A Helical Minibinder Against a Transcriptional Regulator

The binder covered a surface of a transcriptional regulator made up of one helix, the loops beside it and part of the neighboring strands. This surface offered a mixture of aliphatic, aromatic, polar and charged side chains, along with exposed backbone groups. Every structure and outcome described here came from computational prediction, and none was measured.

Target sequence: MPEISRFLGIIITMYYNDHPPPHFHVRYNQQKAIIDIETLSILEGKLSSRVLALVLEWANLHTAELMDNWEKARLNSPLEKIEPLE

Starting binder, 75 residues: SEMRRQAKIIRQALLALKKILNGEDDDTGEHSEYINRQNIRLLKENYGYFRAVLIAERDDEASRLLDELYVRVNQ

The two are predicted to dock like this:
């Protein structure tokens, strides 16, 4: 399960050959969610408001890199790490 | 639309900060304090942009909340 970023105890991962729409996985302690890359809507799971706000800020800054990784994951190519939230 | 997408991000930031300032999330873990500070910083540093987006989206409720929270974080 490739970790593509980590900041403030928040872990961002992406699975190979996952189902559309393009999405990424988030974990913080016992909290887990799946977030749509383009709409930034929660597809599944739940994050506290504090964690979700930071994840959305990070994803907004890195949408192009997230989409590039989604395409790589669809093609079974190695994923690239994305810079953490500063 | 891009503006609607930005408004969604902003509303989430406002909700997060509202809960922090109201003491509604009593998390004392190692990262909890850093997460709180980062959420506060996010609003303070982007107030003007947030306000412009919410006005463009005609979100009066969110605009009022933004102004209320901005006053509180600067007290």
């Amino acid at each position: 399960m490739p970790e593509i970023s980590r900041f403030l105890g928040i872990i961002i991962t992406m699975y190979y050959n996952d189902h559309p729409p393009p999405h990424f996985h988030v974990r913080y302690n016992q909290q887990k969610a799946i977030i749509d890359i383009e709409t930034l809507s929660i597809l599944e799971g739940k994050l506290s408001s504090r964690v979700l706000a930071l994840v959305l800020e990070w994803a907004n800054l890195h949408t192009a890199e997230l989409m590039d990784n989604w395409e790589k994951a669809r093609l079974n190519s190695p994923l690239e790490k994305i810079e953490p939230l500063e | 639309s891009e503006m609607r997408r930005q408004a969604k991000i902003i509303r989430q930031a406002l909700l997060a900060l509202k809960k922090i300032l109201n003491g509604e999330d009593d998390d004392t873990g190692e990262h909890s304090e850093y997460i709180n500070r980062q959420n506060i910083r996010l609003l303070k540093e982007n107030y003007g942009y947030f306000r412009a987006v919410l006005i463009a989206e005609r979100d009066d409720e969110a605009s009022r909340l933004l102004d209320e929270l901005y006053v509180r974080v600067n007290q």

The starting binder met the target through its first two helices and the loop between them. It served as the first reference, meaning the best design so far, from which each variant was made and against which it was judged.

For the R5T variant, the interface was predicted to bind far worse. Arg5, in the binder's first helix, had hydrogen-bonded to the target's Asn60 and Thr63 and to the backbone of Ile37 and Glu38, while resting on Leu40. The variant could not be placed reliably on the target, probably because threonine was too short to bridge these groups.

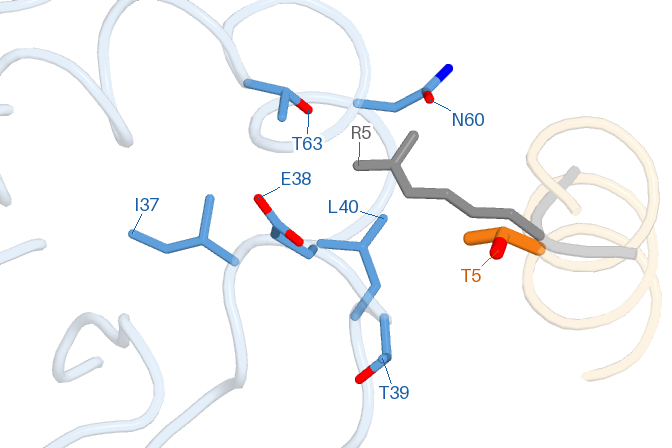
R5T laid onto the reference pose near target Ile37, Glu38, Asn60 and Thr63, with the old side chain gray, the new one orange and target residues blue. The close-ups each come from a single predicted structure, whose polar contacts are dashed; a bond that most other predictions lack is treated as absent in the text.

Y34E was expected to improve binding greatly. Tyr34, in the binder's second helix, had only grazed the target's Leu8, whereas glutamate settled against it. The methylene groups of glutamate can lie on a leucine while the carboxylate stays in water, although this modest contact hardly explained so large a gain. The variant became the reference.

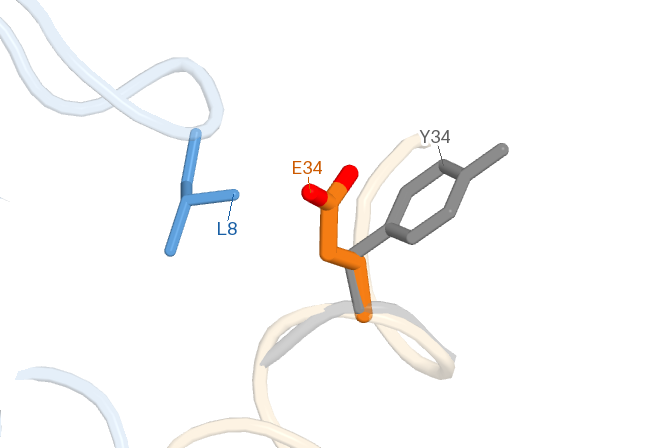
Y34E beside target Leu8.

The A13F mutant was predicted to bind more avidly than the reference. Ala13, in the binder's first helix, had scarcely reached the target's Ala53, but the phenyl ring lay against both Ala53 and Glu57. A small residue on a target helix leaves room above it, which the ring plausibly filled. Nearby contacts shifted: binder Asp25 gained a hydrogen bond to the backbone of target Ser49, while binder Arg5 and Lys8 lost theirs to target Asn60 and Thr39, respectively. A13F was carried forward with Y34E.

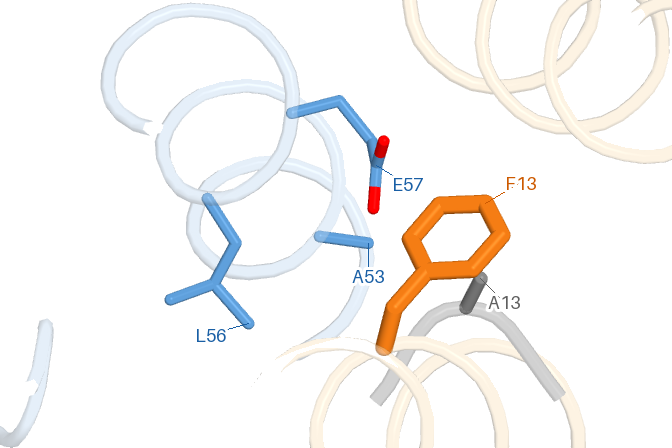
A13F with target Ala53, Leu56 and Glu57.

D25A appeared in the models to impair binding severely. From the binder's loop, Asp25 had formed a salt bridge with the target's Arg50 and hydrogen bonds to the backbone of Ser49 and Arg50. Alanine could supply neither the charge nor the acceptor oxygens, which likely explained why no dependable complex emerged.

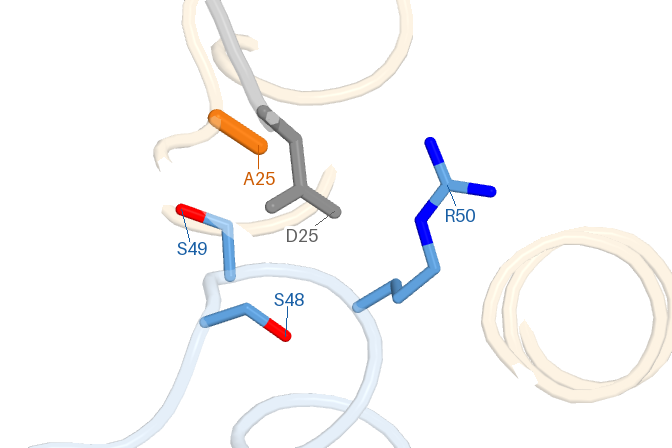
D25A laid onto the reference pose beside target Ser48, Ser49 and Arg50.

Modeling suggested that, upon I35V, the binder lost much of its affinity. Ile35, in its second helix, had nestled among the target's Leu8, Ile10, Tyr28, Arg50, Val51 and Leu54. Valine is only one carbon smaller, yet the binding mode became uncertain, suggesting that this largely hydrophobic patch needed to be closely filled.

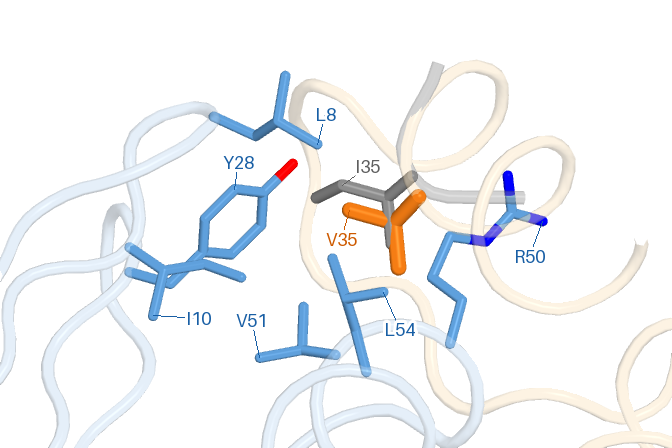
I35V laid onto the reference pose among target Leu8, Tyr28, Val51 and Leu54.

Predicted affinity following N39D turned out far lower. Asn39, in the binder's second helix, had hydrogen-bonded to the backbone of the target's Arg50 and Leu54 and lain against Ala53 and Leu54. The variant had no well-defined placement. Aspartate keeps the shape of asparagine but lacks its donor, and its charge was probably costly so near backbone carbonyls and nonpolar side chains.

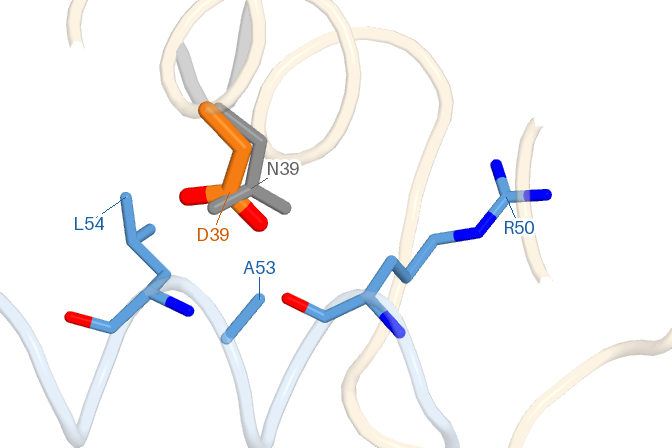
N39D laid onto the reference pose against target Arg50, Ala53 and Leu54.

With I35R, the modeled interface bound far worse, and no reliable arrangement was found. The substitution put a long, charged side chain where the binder's isoleucine had met the hydrophobic patch. Crowding, burial of the charge and repulsion from the target's Arg50 were all plausible causes.

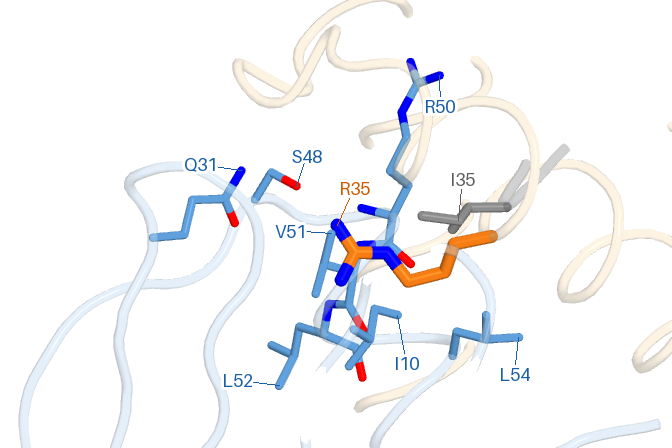
I35R laid onto the reference pose near target Ile10, Arg50, Val51 and Leu54.

E30Y was expected to weaken binding sharply. Glu30, in the binder's loop, had been linked to the target's Tyr28 by a backbone hydrogen bond. Such a bond need not depend on the side chain, so it did not explain why the variant could no longer be positioned with confidence. The bulky ring may have disturbed the loop's conformation.

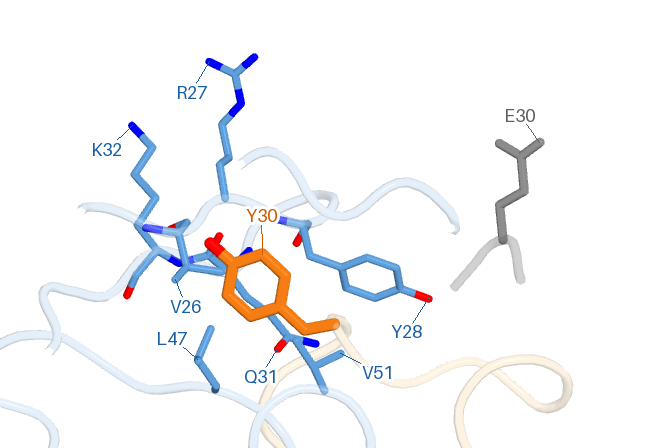
E30Y laid onto the reference pose near target Arg27, Tyr28 and Gln31.

The Y49D mutant was predicted to bind about as well as the reference. Neither tyrosine nor aspartate at this position in the binder's second helix made lasting contact with the target, which presumably allowed so drastic a change in chemistry. The substitution was not retained.

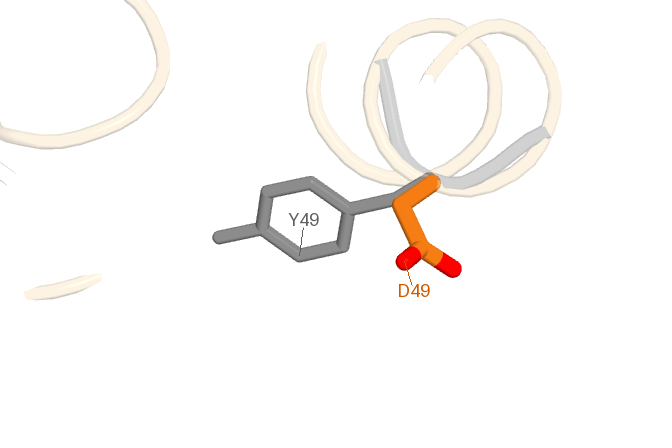
Y49D, with no target residue close enough to be drawn.

H31D/I35S appeared to impair modeled binding greatly, leaving the complex poorly defined. The binder's loop residue His31 had rested on the target's Leu8, part of the patch covered by binder Ile35. Both replacements were smaller and strongly polar. The earlier results at position 35 made serine a likely liability, but the two effects could not be separated.

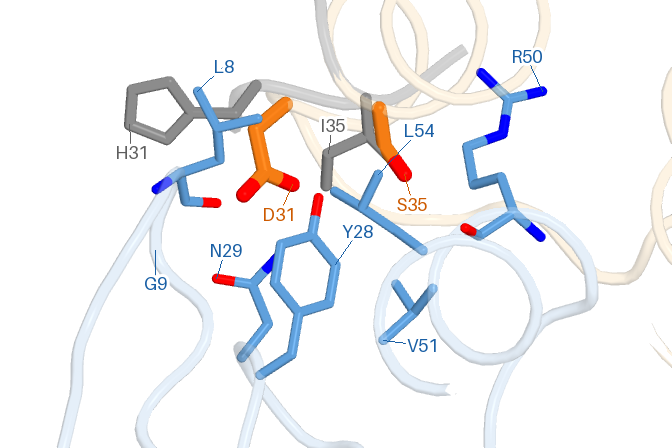
H31D/I35S laid onto the reference pose near target Leu8, Tyr28, Arg50 and Leu54.

Modeling indicated a large loss of affinity upon I9A/K19Y, with no trustworthy bound structure. In the binder's first helix, Ile9 had lain against the target's Leu40 and Asn60, while Lys19 had only brushed Ser49. Removing the isoleucine's nonpolar bulk offered one explanation, although the added tyrosine could also have interfered.

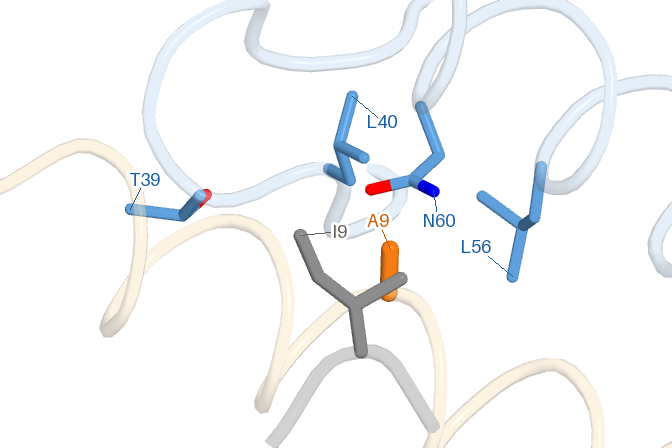
I9A with target Thr39, Leu40, Leu56 and Asn60.

Computed affinity following H31N/N39A was essentially unchanged, and the reference stood. Binder Asn31 kept the contact with the target's Leu8 and added a hydrogen bond to its backbone. Binder Ala39 gave up the asparagine's hydrogen bonds and only skimmed target Ala53 and Leu54. Meanwhile, the target's Arg50 gained a salt bridge from binder Asp27 and a hydrogen bond from binder Asn36, so gains may have offset losses. That alanine was tolerated here suggested that N39D had suffered more from its charge than from the missing amide.

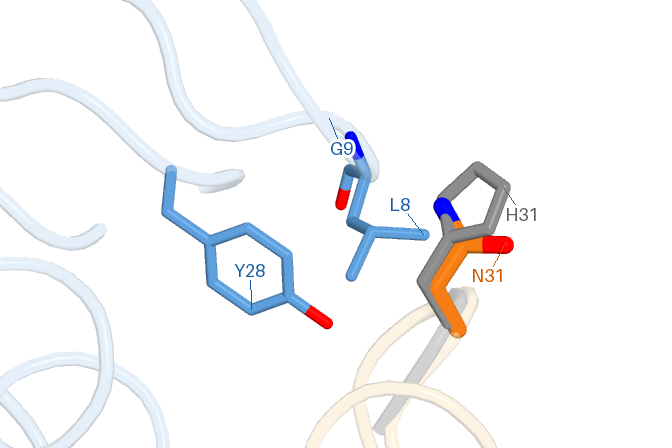
H31N beside target Leu8, Gly9 and Tyr28.

For the H31D/L42K variant, the interface was predicted to bind far worse. The contacts did not explain this. Binder Asp31 still touched the target's Leu8 and gained a backbone hydrogen bond to Tyr28, while Lys42, in the binder's second helix, lay against target Glu57 as leucine had. No salt bridge accompanied the lysine, and either new charge may have been costly to withdraw from water.

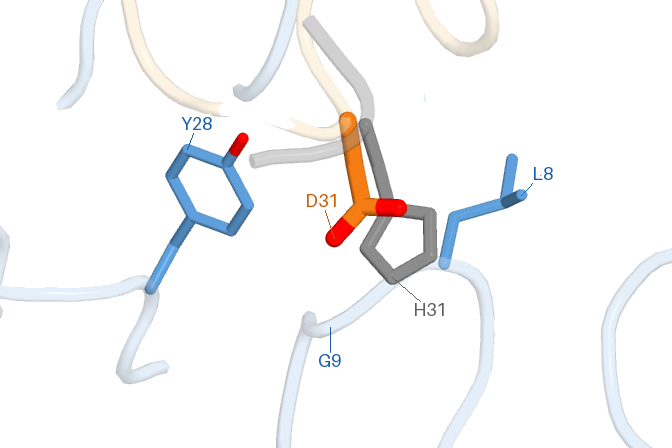
H31D beside target Leu8, Gly9 and Tyr28.

D25T/E33K was expected to weaken binding greatly, and it yielded no convincing complex. Threonine removed the binder's loop carboxylate that had engaged the target's Ser49 and Arg50. Lysine reversed the charge of binder Glu33, a second-helix residue at the fringe of Arg50. Both changes made the surroundings of that arginine less acidic, a likely disadvantage in view of D25A.

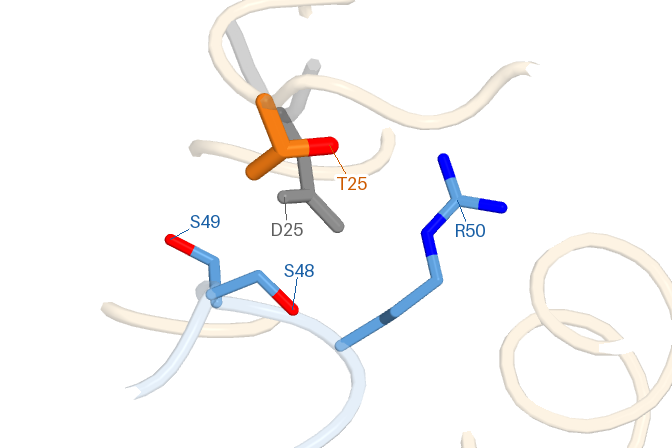
D25T laid onto the reference pose beside target Ser48, Ser49 and Arg50.

The Q6M/I35S mutant was predicted to bind far less avidly than the reference, and its position on the target was unresolved. Methionine could not reproduce the hydrogen bond from Gln6, in the binder's first helix, to the target's Asn60. Serine again withdrew most of the side chain that had covered the hydrophobic patch. Either loss could have contributed.

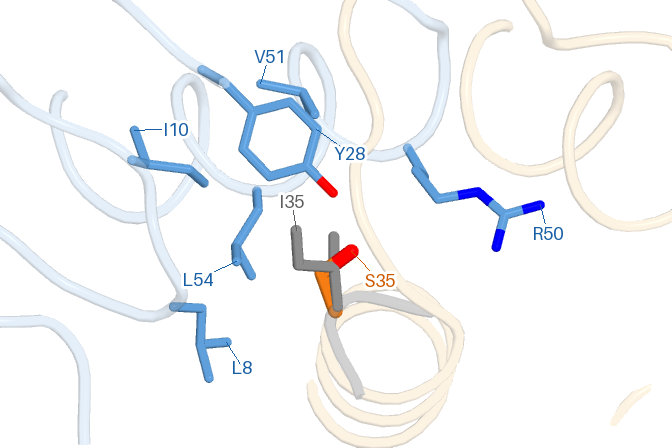
I35S laid onto the reference pose among target Leu8, Ile10, Tyr28 and Leu54.

S32I/L42Y appeared in the models to improve binding. Both positions lay in the binder's second helix. Ser32 had touched the target's Arg50 and shared a backbone hydrogen bond with it, whereas isoleucine dropped that bond and spanned Arg50 and Tyr28. Tyrosine replaced leucine against target Glu57, and the larger side chains may have covered the surface more fully. Elsewhere, binder Gln12 gained a hydrogen bond to the backbone of target Thr39 and binder Asp27 a salt bridge with Arg50, while binder Phe13 lost touch with Glu57. Both substitutions entered the reference.

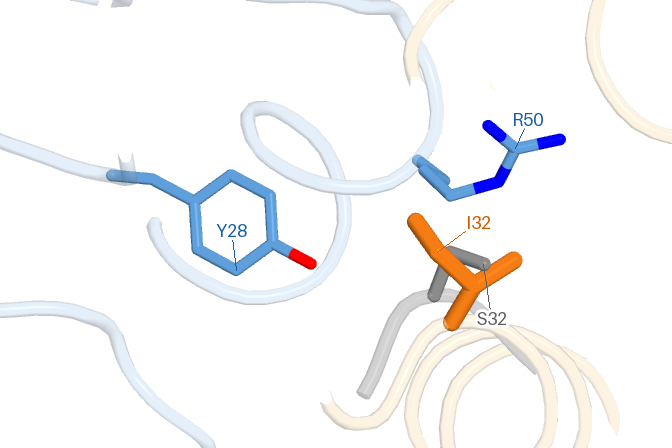
S32I with target Tyr28 and Arg50.

Modeling suggested that, upon I35T/R41K, the binder lost affinity. Its Thr35 still met the target's Leu8, Arg50 and Leu54, but neither it nor binder Ile32 reached Tyr28 any longer. In the same binder helix, Lys41 lost the arginine's marginal contact with target Glu86. Poorer coverage of the hydrophobic patch was a likely cause. The setback was milder than with the similarly sized valine, perhaps because threonine hydrogen-bonded to Arg50, or because the reference had since changed.

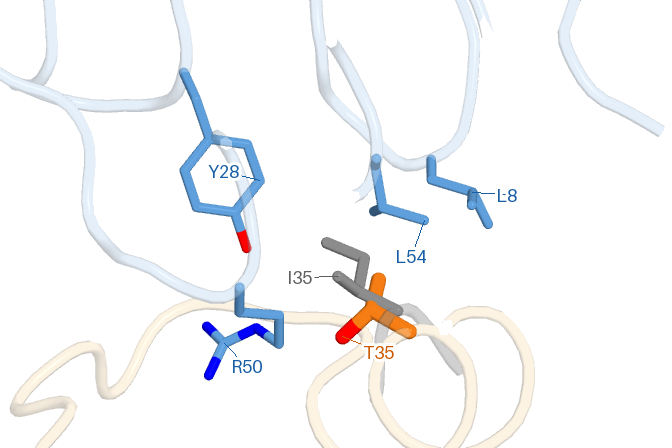
I35T among target Leu8, Tyr28, Arg50 and Leu54.

Predicted affinity following I32S/D60Y turned out about the same, and neither substitution was kept. Restoring serine at binder position 32 preserved contact with the target's Arg50 but gave up Tyr28. Position 60, in the binder's third helix, made no persistent contact with either side chain. The result pointed to Tyr42 as the likelier source of the gain from S32I/L42Y, provided that D60Y was itself neutral.

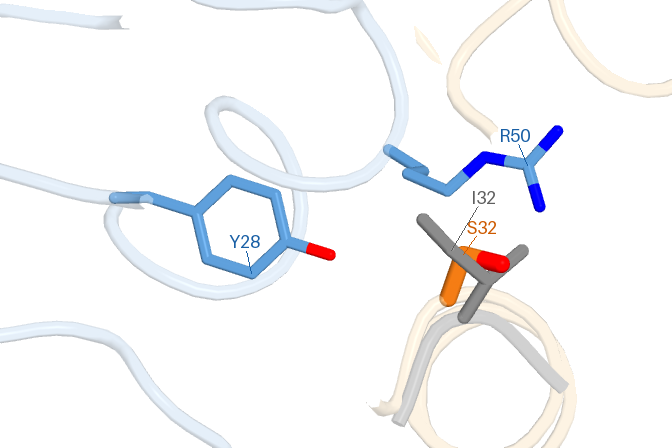
I32S with target Tyr28 and Arg50.

For the A16H variant, the modeled interface bound much as before. Ala16, in the binder's first helix, had rested on the target's Ser49. Histidine added a hydrogen bond to that serine and reached Leu52, but the binder's loop lost contacts, including the salt bridge from Asp27 to target Arg50. These changes may have canceled out, and the substitution was not adopted.

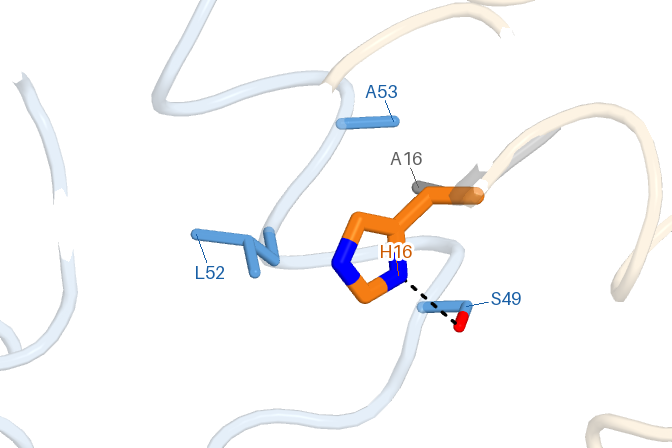
A16H with target Ser49, Leu52 and Ala53.

The best design overall carried A13F/S32I/Y34E/L42Y. It was predicted to bind far better than the starting design, through a confidently modeled interface.

Final sequence: SEMRRQAKIIRQFLLALKKILNGEDDDTGEHIEEINRQNIRYLKENYGYFRAVLIAERDDEASRLLDELYVRVNQ

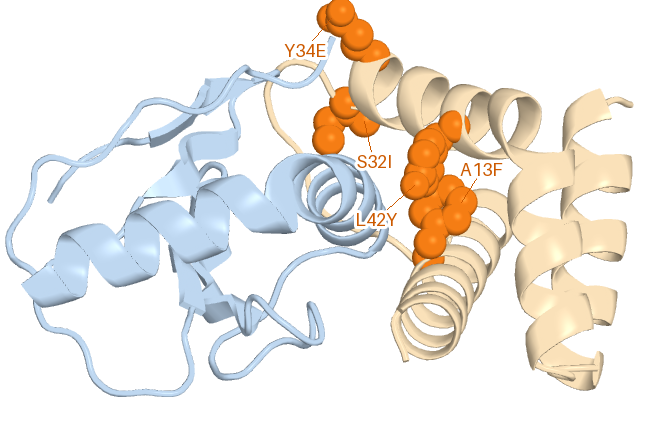
The whole final complex, with the target pale blue, the binder pale orange and the side chains of A13F/S32I/Y34E/L42Y as orange spheres.

Taken together, the predictions favored a binder anchored by three kinds of side chain. A long hydrogen-bond donor, Arg5, reached the target's Thr63 and the backbone of Ile37 and Glu38. A carboxylate, Asp25, met both the charge of target Arg50 and the adjacent backbone, with support from binder Asp27. A branched hydrophobe, Ile35, covered the target's Leu8, Tyr28 and Leu54. Around these anchors, the models preferred glutamate at binder position 34 beside target Leu8, phenylalanine at 13 over target Ala53 and, less certainly, tyrosine at 42 against target Glu57.

The predictions disfavored shortening Arg5, removing the charge of Asp25, or making Ile35 smaller, polar or charged. They also went against aspartate at binder position 39, tyrosine at 30, and the pairs H31D/L42K and I9A/K19Y. Binder positions 49 and 60, which made no lasting contact, accepted the changes tried, as did position 16, where extra contacts brought no predicted gain.